# Sequence variants of a minibinder against a ribonuclease P protein

Target, the protein component of ribonuclease P from Desulfovibrio: MSRLTFPRHVRVRRRAEFTACYERGRRYHTEHFLLFVLPREHVGDCTRTGMAVSRKVGNAVVRNRVKRLLREFFRLHSDLLPVHADLVAVAKRHTGGDALDLSRVTAEFLPLLRRIARRGRAAEACD

Starting minibinder, 63 residues: PYPELSKLPLNGAEMMMMLLVIANVEDDFMKRNGLSYSEEFTEEQEQEVLAQIMKDLEEERNQ

Here is the predicted structure of the unmutated complex.
């Protein structure tokens, strides 16, 4: 069985969880997405990921493709996601019209996630 | 970072619309003002962005 299997993946789905992210989370932009990251207070909770792809982004085929790309990225790079945090990825309006693939999503998010991880490690290492 | 938005009585579909409005208004603001995606908004810029978010959201809700 692959180590990339994520047996306790939890999705951000409730309104209050989304609200907490845009209310108190830290925002990060890429060309195609806005990412909210909200650290959770309790160590040991699993990381949760959420997606917001509005009907204004495109038709159902387009929206489902964008969601699939995000899910696949999160699954493949789950080791780089901030631990004990809620992450909500919001597709920008032009994302539906662009030729987007997993390679492009990876190129946008990977440097960002590494930067977020360094910020968290610096905070923990401060003594 | 928009605690004022948590006071709006939005259903789930309206929440998704609001998130898109936030993303688009911020993207437009950064492009108009020549800001890179790595730059943080000043408090004044956040208030200007919030005002535009509220305006655009109200227009979407009135349709």
């Amino acid at each position: 069985m692959s180590r990339l299997t994520f047996p306790r993946h939890v999705r951000v789905r409730r309104r209050a969880e989304f609200t907490a992210c845009y209310e108190r989370g830290r925002r990060y932009h890429t060309e195609h997405f806005l990412l909210f990251v909200l650290p959770r207070e309790h160590v040991g909770d699993c990381t949760r990921t959420g997606m917001a792809v509005s009907r204004k982004v495109g038709n159902a085929v387009v929206r489902n493709r964008v969601k699939r790309l995000l899910r696949e990225f999160f699954r493949l790079h789950s080791d780089l996601l901030p631990v004990h945090a809620d992450l909500v990825a919001v597709a920008k309006r032009h994302t539906g019209g662009d030729a987007l693939d997993l390679s492009r999503v990876t190129a946008e998010f990977l440097p960002l996630l590494r930067r977020i991880a360094r910020r968290g490690r610096a905070a923990e290492a401060c003594d | 970072p928009y605690p004022e938005l948590s006071k709006l009585p939005l259903n789930g579909a309206e929440m998704m619309m609001m998130l898109l409005v936030i993303a688009n208004v911020e993207d437009d603001f950064m492009k108009r003002n020549g800001l890179s995606y790595s730059e943080e908004f000043t408090e004044e810029q956040e208030q200007e962005v919030l005002a535009q978010i509220m305006k655009d959201l109200e227009e979407e809700r009135n349709q």

The site spans a helix and the neighbouring β-sheet of the target. Phe18 and Tyr22 on the helix join Leu34, Phe36, Ala52 and Val90 on the sheet to form a hydrophobic surface, bordered by basic target residues including Arg15, Arg27, Lys56, Lys92 and Arg93. The binder lays its second helix along this surface, while its N-terminal segment, loops and third helix add contacts around it. All structures and outcomes below come from computation, and none reflects a measured affinity.

Each variant is compared with the parent sequence, meaning the best design up to that point. A mutation is carried forward only where stated.

## 1. Met15→Val

With Met15→Val, the design is expected to be a stronger binder. Both side chains, near the start of the binder's second helix, rest against target Arg15 and Phe18. New contacts appear further along the helix, where binder Leu19, Ile22 and Ala23 meet target Phe36, Tyr22 and Val90, respectively. The compact valine may let the helix settle more closely, outweighing a lost hydrogen bond between binder Ser6 and target Glu23. This variant becomes the parent sequence.

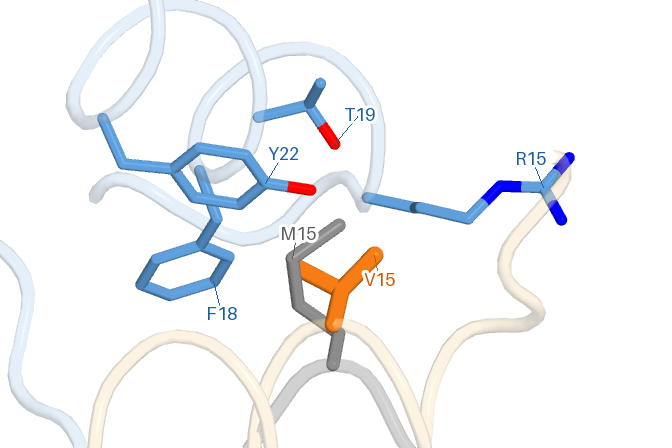
Met15→Val, with the old side chain in gray, the new one in orange, and target Arg15, Phe18, Thr19 and Tyr22 in blue. Here and below, any dashes link polar atoms that lie close in one sampled model; the description keeps to bonds found in a majority of the models.

## 2. Glu26→Tyr

Glu26→Tyr comes out behind in the prediction. The glutamate, on the second helix, forms a salt bridge with target Arg27 and a hydrogen bond with target His29. Tyrosine touches both and hydrogen-bonds to the arginine, but cannot pair with its charge. The binder's N-terminus also shifts, and its Tyr2 loses a backbone hydrogen bond to target Tyr22. Either loss could contribute.

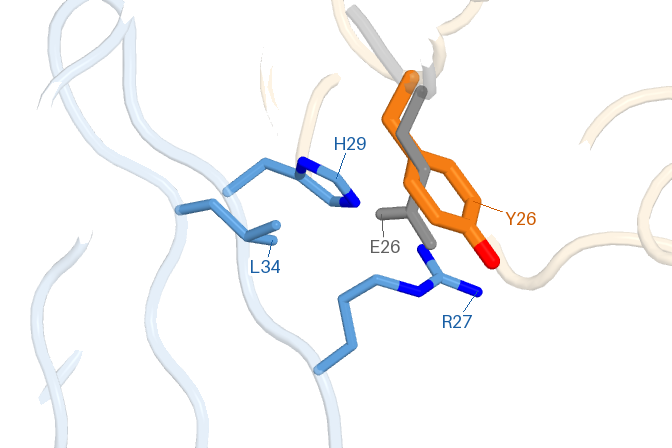
Glu26→Tyr beside target Arg27, His29 and Leu34.

## 3. Leu19→Trp

The Leu19→Trp variant is expected to be a much weaker binder. Leucine sits at the centre of the interface, against target Phe18, Tyr22, Phe36, Ala52 and Val90. Tryptophan keeps these partners and adds target Val88, but binder Val15, Met16 and Ile22 lose touch with target Arg15, Phe18 and Tyr22, respectively. The bulky indole probably gains its own contact at the expense of the fit of the surrounding helix.

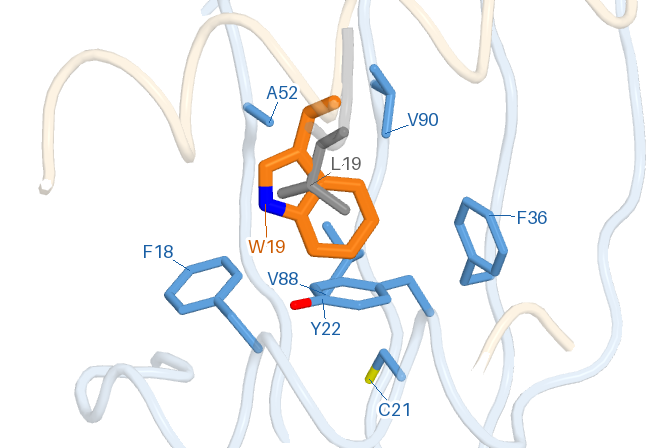
Leu19→Trp among target Phe18, Tyr22, Phe36, Ala52, Val88 and Val90.

## 4. Glu40→Asp

Glu40→Asp leaves the prediction about the same. In the loop after the binder's second helix, glutamate forms a salt bridge with target Arg26, whereas the shorter aspartate makes no lasting contact. This ion pair seems to add little, as is common where water competes for the charges.

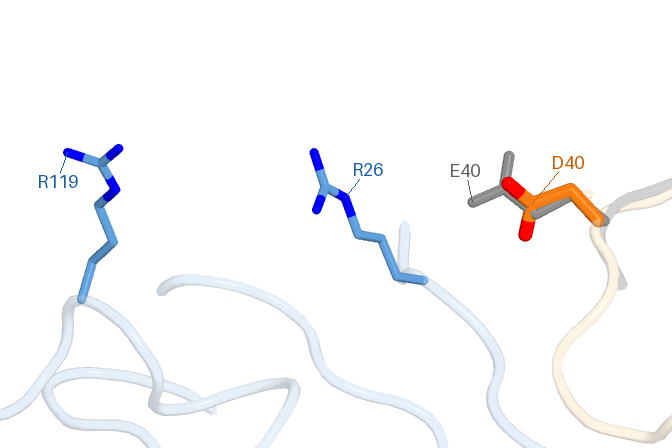
Glu40→Asp with target Arg26 and Arg119.

## 5. Phe41→Gln

Phe41→Gln falls far behind the parent sequence in the prediction. The phenylalanine, in the same loop, lies against target Arg27. With glutamine, the binder cannot be placed reliably, so its new contacts are unknown. The ring may support the loop or help position the arginine that binder Glu26 and Glu46 also engage.

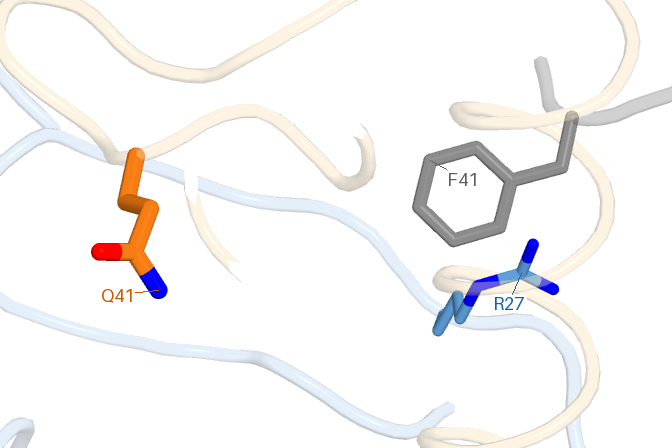
Phe41→Gln near target Arg27, with the variant superimposed on the parent's pose.

## 6. Val15→Glu

A weaker binder is expected from Val15→Glu. Valine contacts target Arg15 and Phe18. Glutamate forms a salt bridge with that arginine and hydrogen bonds with target Thr19 and Tyr22, but leaves the phenylalanine. Binder Met16 and Leu19 also lose target Phe18, and Leu19 loses target Phe36. The polar gains apparently do not repay the lost hydrophobic packing and the cost of stripping water from a carboxylate.

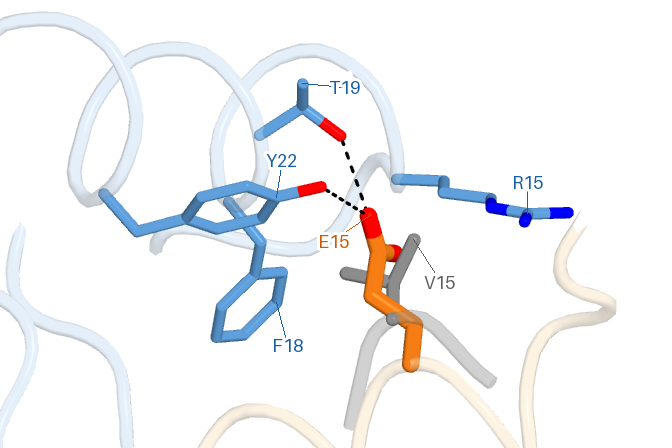
Val15→Glu with target Arg15, Phe18, Thr19 and Tyr22.

## 7. Leu20→Ser

Leu20→Ser comes out ahead in the prediction. On the second helix, leucine leans against two polar target residues, Ser54 and Lys56. Serine instead hydrogen-bonds to target Ser54, and binder Glu60 now rests against target Lys56. A small hydroxyl side chain plausibly suits this polar edge better than a hydrocarbon. The salt bridge from binder Glu40 to target Arg26 drops out, consistent with its apparently minor role. Ser20 joins Val15 in the parent sequence.

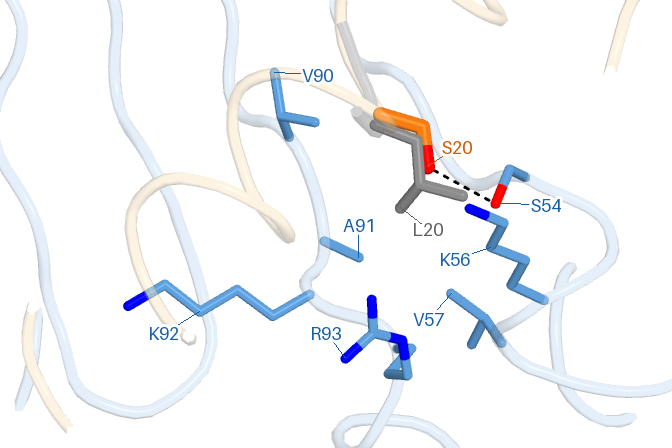
Leu20→Ser near target Ser54, Lys56, Val90, Lys92 and Arg93.

## 8. Leu19→Tyr

Leu19→Tyr is predicted to bind about as well as the parent sequence. Tyrosine retains the leucine's hydrophobic partners, reaches target Val88 and hydrogen-bonds to the backbone of target Phe18 and Tyr22. Unlike tryptophan, it costs its helix neighbours no contacts, suggesting that a single ring fits here. The added bonds may only offset the cost of burying its hydroxyl, and leucine is retained.

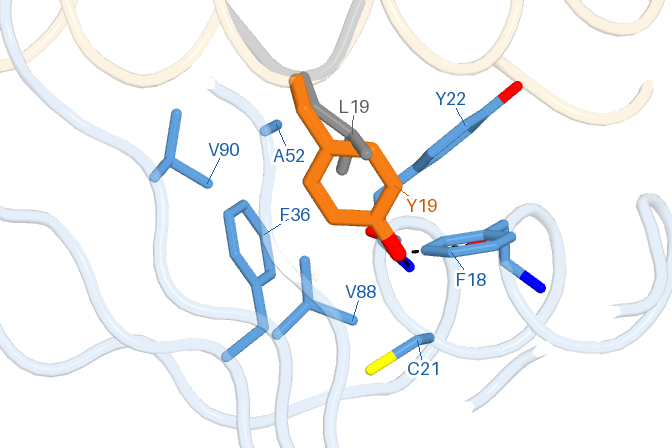
Leu19→Tyr among target Phe18, Tyr22, Phe36, Ala52, Val88 and Val90.

## 9. Pro3→Lys

The prediction puts Pro3→Lys far behind. Proline, at the start of the binder's first helix, only grazes target Glu23, and the lysine variant has no dependable bound arrangement. The contacts do not explain so large an effect. One possibility is that proline's rigid backbone organises the N-terminal segment.

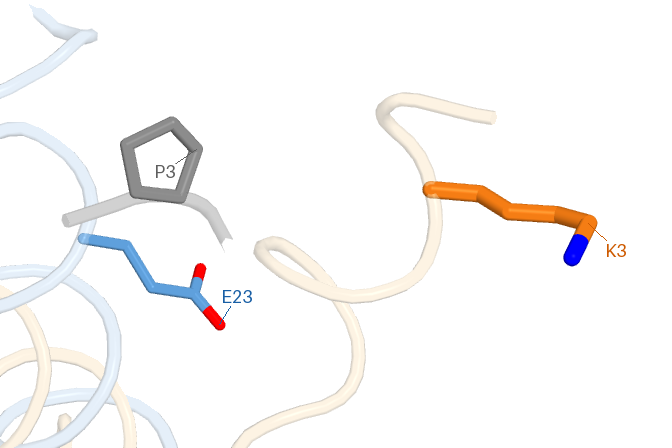
Pro3→Lys near target Glu23, with the variant overlaid on the parent's pose.

## 10. Asp27→Ser

Asp27→Ser comes out roughly level in the prediction. Aspartate, on the second helix, forms a salt bridge with target Lys92, while serine stays against the lysine without pairing with its charge. This salt bridge appears dispensable.

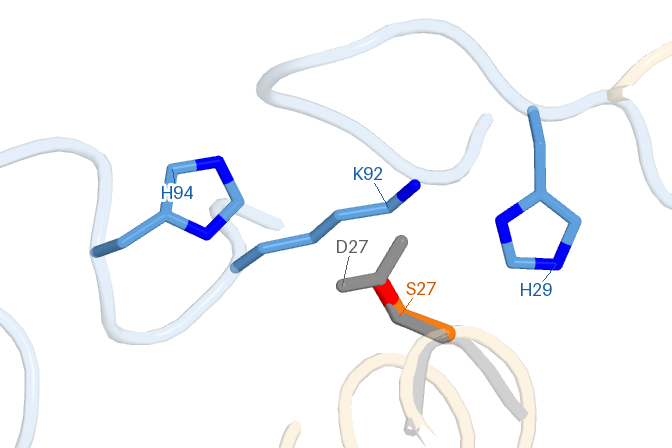
Asp27→Ser with target His29, Lys92 and His94.

## 11. Pro1→Gly

The Pro1→Gly variant is expected to be a stronger binder. The N-terminal proline touches target Tyr22 and Arg27, whereas glycine makes a backbone-to-backbone hydrogen bond with target Gly25. Binder Tyr2 now lies against target Arg27 and hydrogen-bonds to it, and binder Val15 reaches target Tyr22. Binder Ser6 and Glu60 lose some packing. Glycine's flexibility probably lets the terminus follow the target backbone more closely. Gly1 is carried forward with Val15 and Ser20.

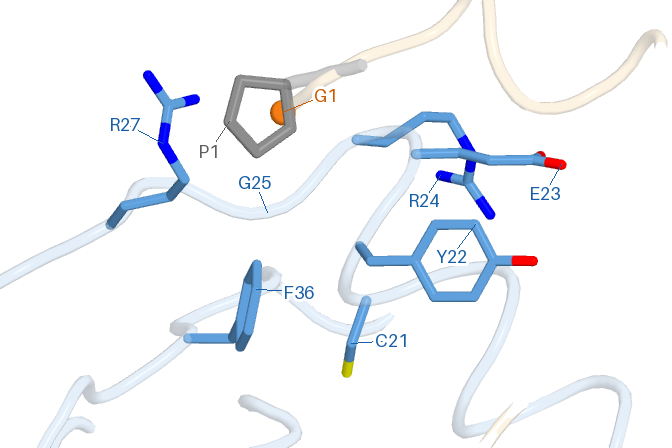
Pro1→Gly beside target Tyr22, Glu23, Gly25, Arg27 and Phe36.

## 12. Met18→Ile

With Met18→Ile, the design comes out behind in the prediction. Both residues contact target Tyr22 from the second helix. Elsewhere, binder Ser6 regains contact with target Glu23, and binder Lys31 loses a salt bridge to target Glu31. These changes give no clear explanation, although flexible methionine may fit the aromatic ring better than β-branched isoleucine does.

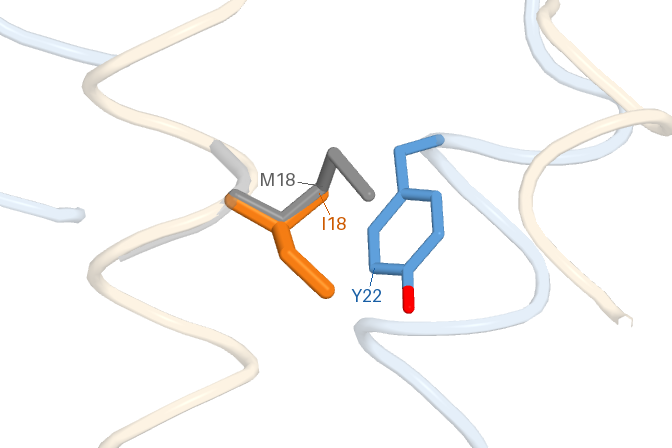
Met18→Ile beside target Tyr22.

## 13. Leu5→Phe

Little change in binding is expected from Leu5→Phe. From the binder's first helix, either side chain rests on target Tyr22. The ring finds no additional partner, so both hydrophobic residues seem to do the same job.

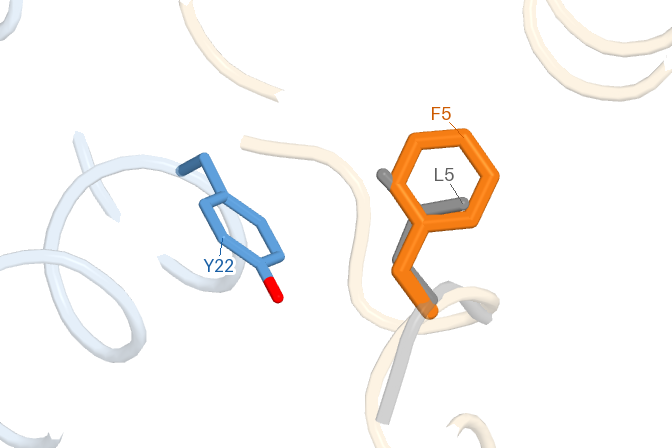
Leu5→Phe beside target Tyr22.

## 14. Ser6→Arg

Ser6→Arg is about even with the parent sequence in the prediction. Serine, on the first helix, scarcely reaches target Glu23. Arginine makes fuller contact but forms no salt bridge, which may be why the complementary charge brings no benefit.

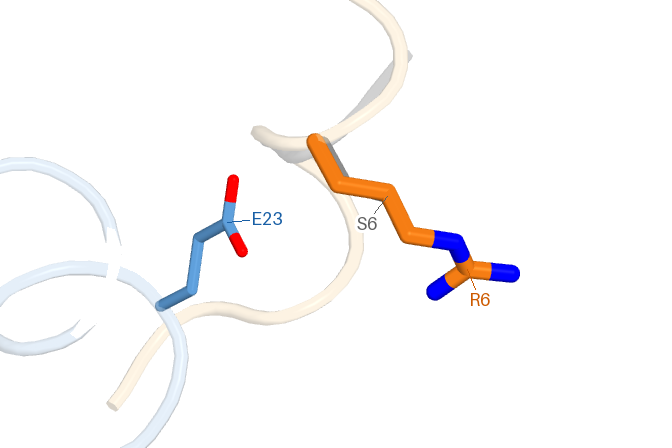
Ser6→Arg near target Glu23.

## 15. Met30→Leu

Predicted binding is essentially unchanged by Met30→Leu. Late in the second helix, leucine takes over methionine's contact with target His29. The salt bridge between binder Lys31 and target Glu31 disappears without evident cost, so its loss alone is unlikely to explain the Met18→Ile result.

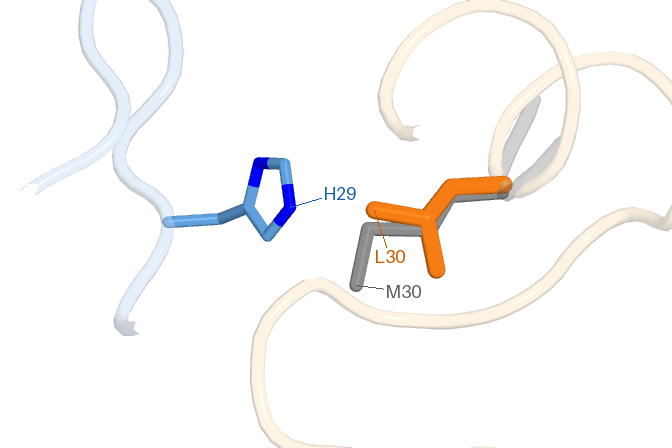
Met30→Leu beside target His29.

## 16. Gly12→Ala

Gly12→Ala makes no clear difference to the prediction. At the start of the second helix, glycine only brushes target Arg15, and alanine's methyl group makes firmer contact. Binder Ser6 also meets target Glu23. These peripheral gains are presumably too small to matter.

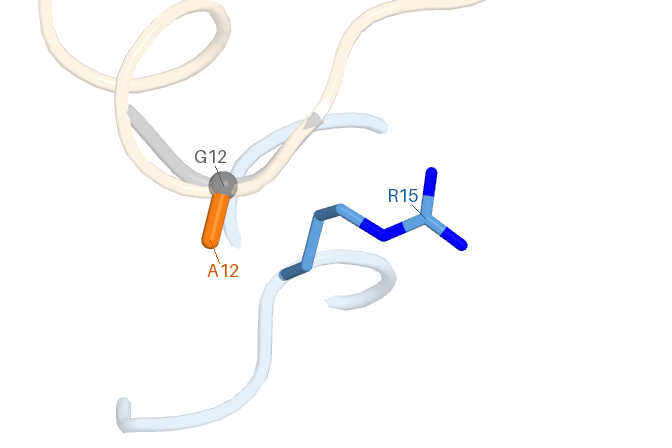
Gly12→Ala near target Arg15.

## 17. Val15→Glu

Val15→Glu, now made in the parent sequence containing Gly1 and Ser20, is again expected to give a weaker binder. Glutamate keeps valine's contacts with target Arg15 and Tyr22 and hydrogen-bonds to target Thr19 and Tyr22, this time without a salt bridge. Binder Ser6 gains a hydrogen bond to target Glu23. In both backgrounds, position 15 loses target Phe18, which supports a preference for a nonpolar side chain here.

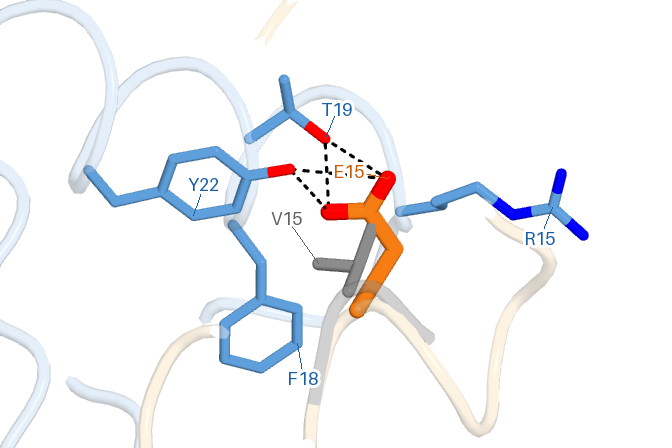
Val15→Glu among target Arg15, Phe18, Thr19 and Tyr22.

## 18. Gly1→Tyr

Gly1→Tyr comes out far behind in the prediction. Tyrosine leans on target Glu23 and gives up glycine's backbone hydrogen bond to target Gly25. Binder Tyr2 loses its backbone bonds to target Tyr22 and Glu23, along with its hydrogen bond to target Arg27. The large side chain appears to pull the terminus out of register, and new contacts from binder Ser6, Asn24 and Glu60 do not compensate.

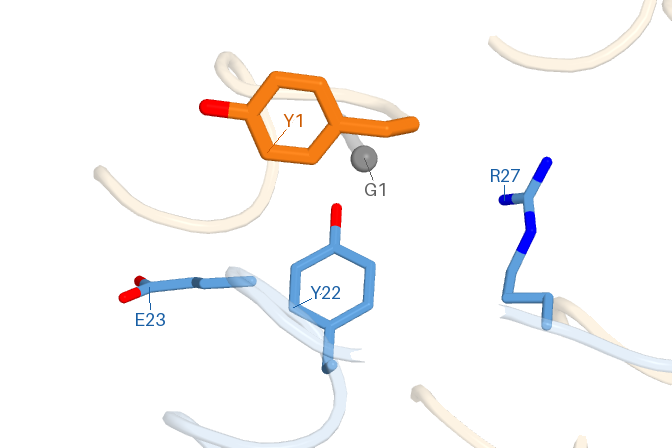
Gly1→Tyr with target Tyr22, Glu23 and Arg27, with the parent binder superimposed on the variant's pose.

## The resulting design and the target's preferences

The best design overall is Pro1→Gly/Met15→Val/Leu20→Ser. It comes out far ahead of the starting design in the prediction, and its interface is modelled with confidence.

Final sequence: GYPELSKLPLNGAEVMMMLSVIANVEDDFMKRNGLSYSEEFTEEQEQEVLAQIMKDLEEERNQ

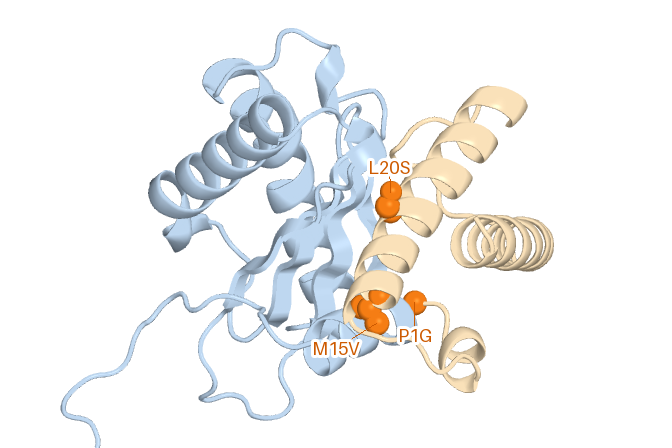
The final complex, with the target in pale blue, the binder in pale orange and the mutations Pro1→Gly/Met15→Val/Leu20→Ser as orange spheres.

The predictions favor a closely fitting hydrophobic helix face, formed by binder positions 15, 16, 18, 19, 22 and 23, over the surface around target Phe18 and Tyr22. They prefer compact, nonpolar valine at 15, methionine over isoleucine at 18, and leucine or tyrosine at 19. Beside this core, they favor a small hydrogen-bonding residue at binder position 20, facing target Ser54, and a carboxylate at 26, facing target Arg27 and His29.

At the binder's N-terminus, the predictions favor glycine, with backbone hydrogen bonds from Gly1 and Tyr2 to the target. They also favor keeping binder Pro3 and Phe41, although neither makes a prominent contact in the final model and each is tested with only one replacement. Binder positions 5, 6, 12, 27, 30 and 40 tolerate the substitutions tried. The binder changes to avoid, as predicted, are tryptophan at 19, a bulky residue at 1, glutamate at 15 and tyrosine in place of the acid at 26, all of which make new contacts while disrupting existing ones.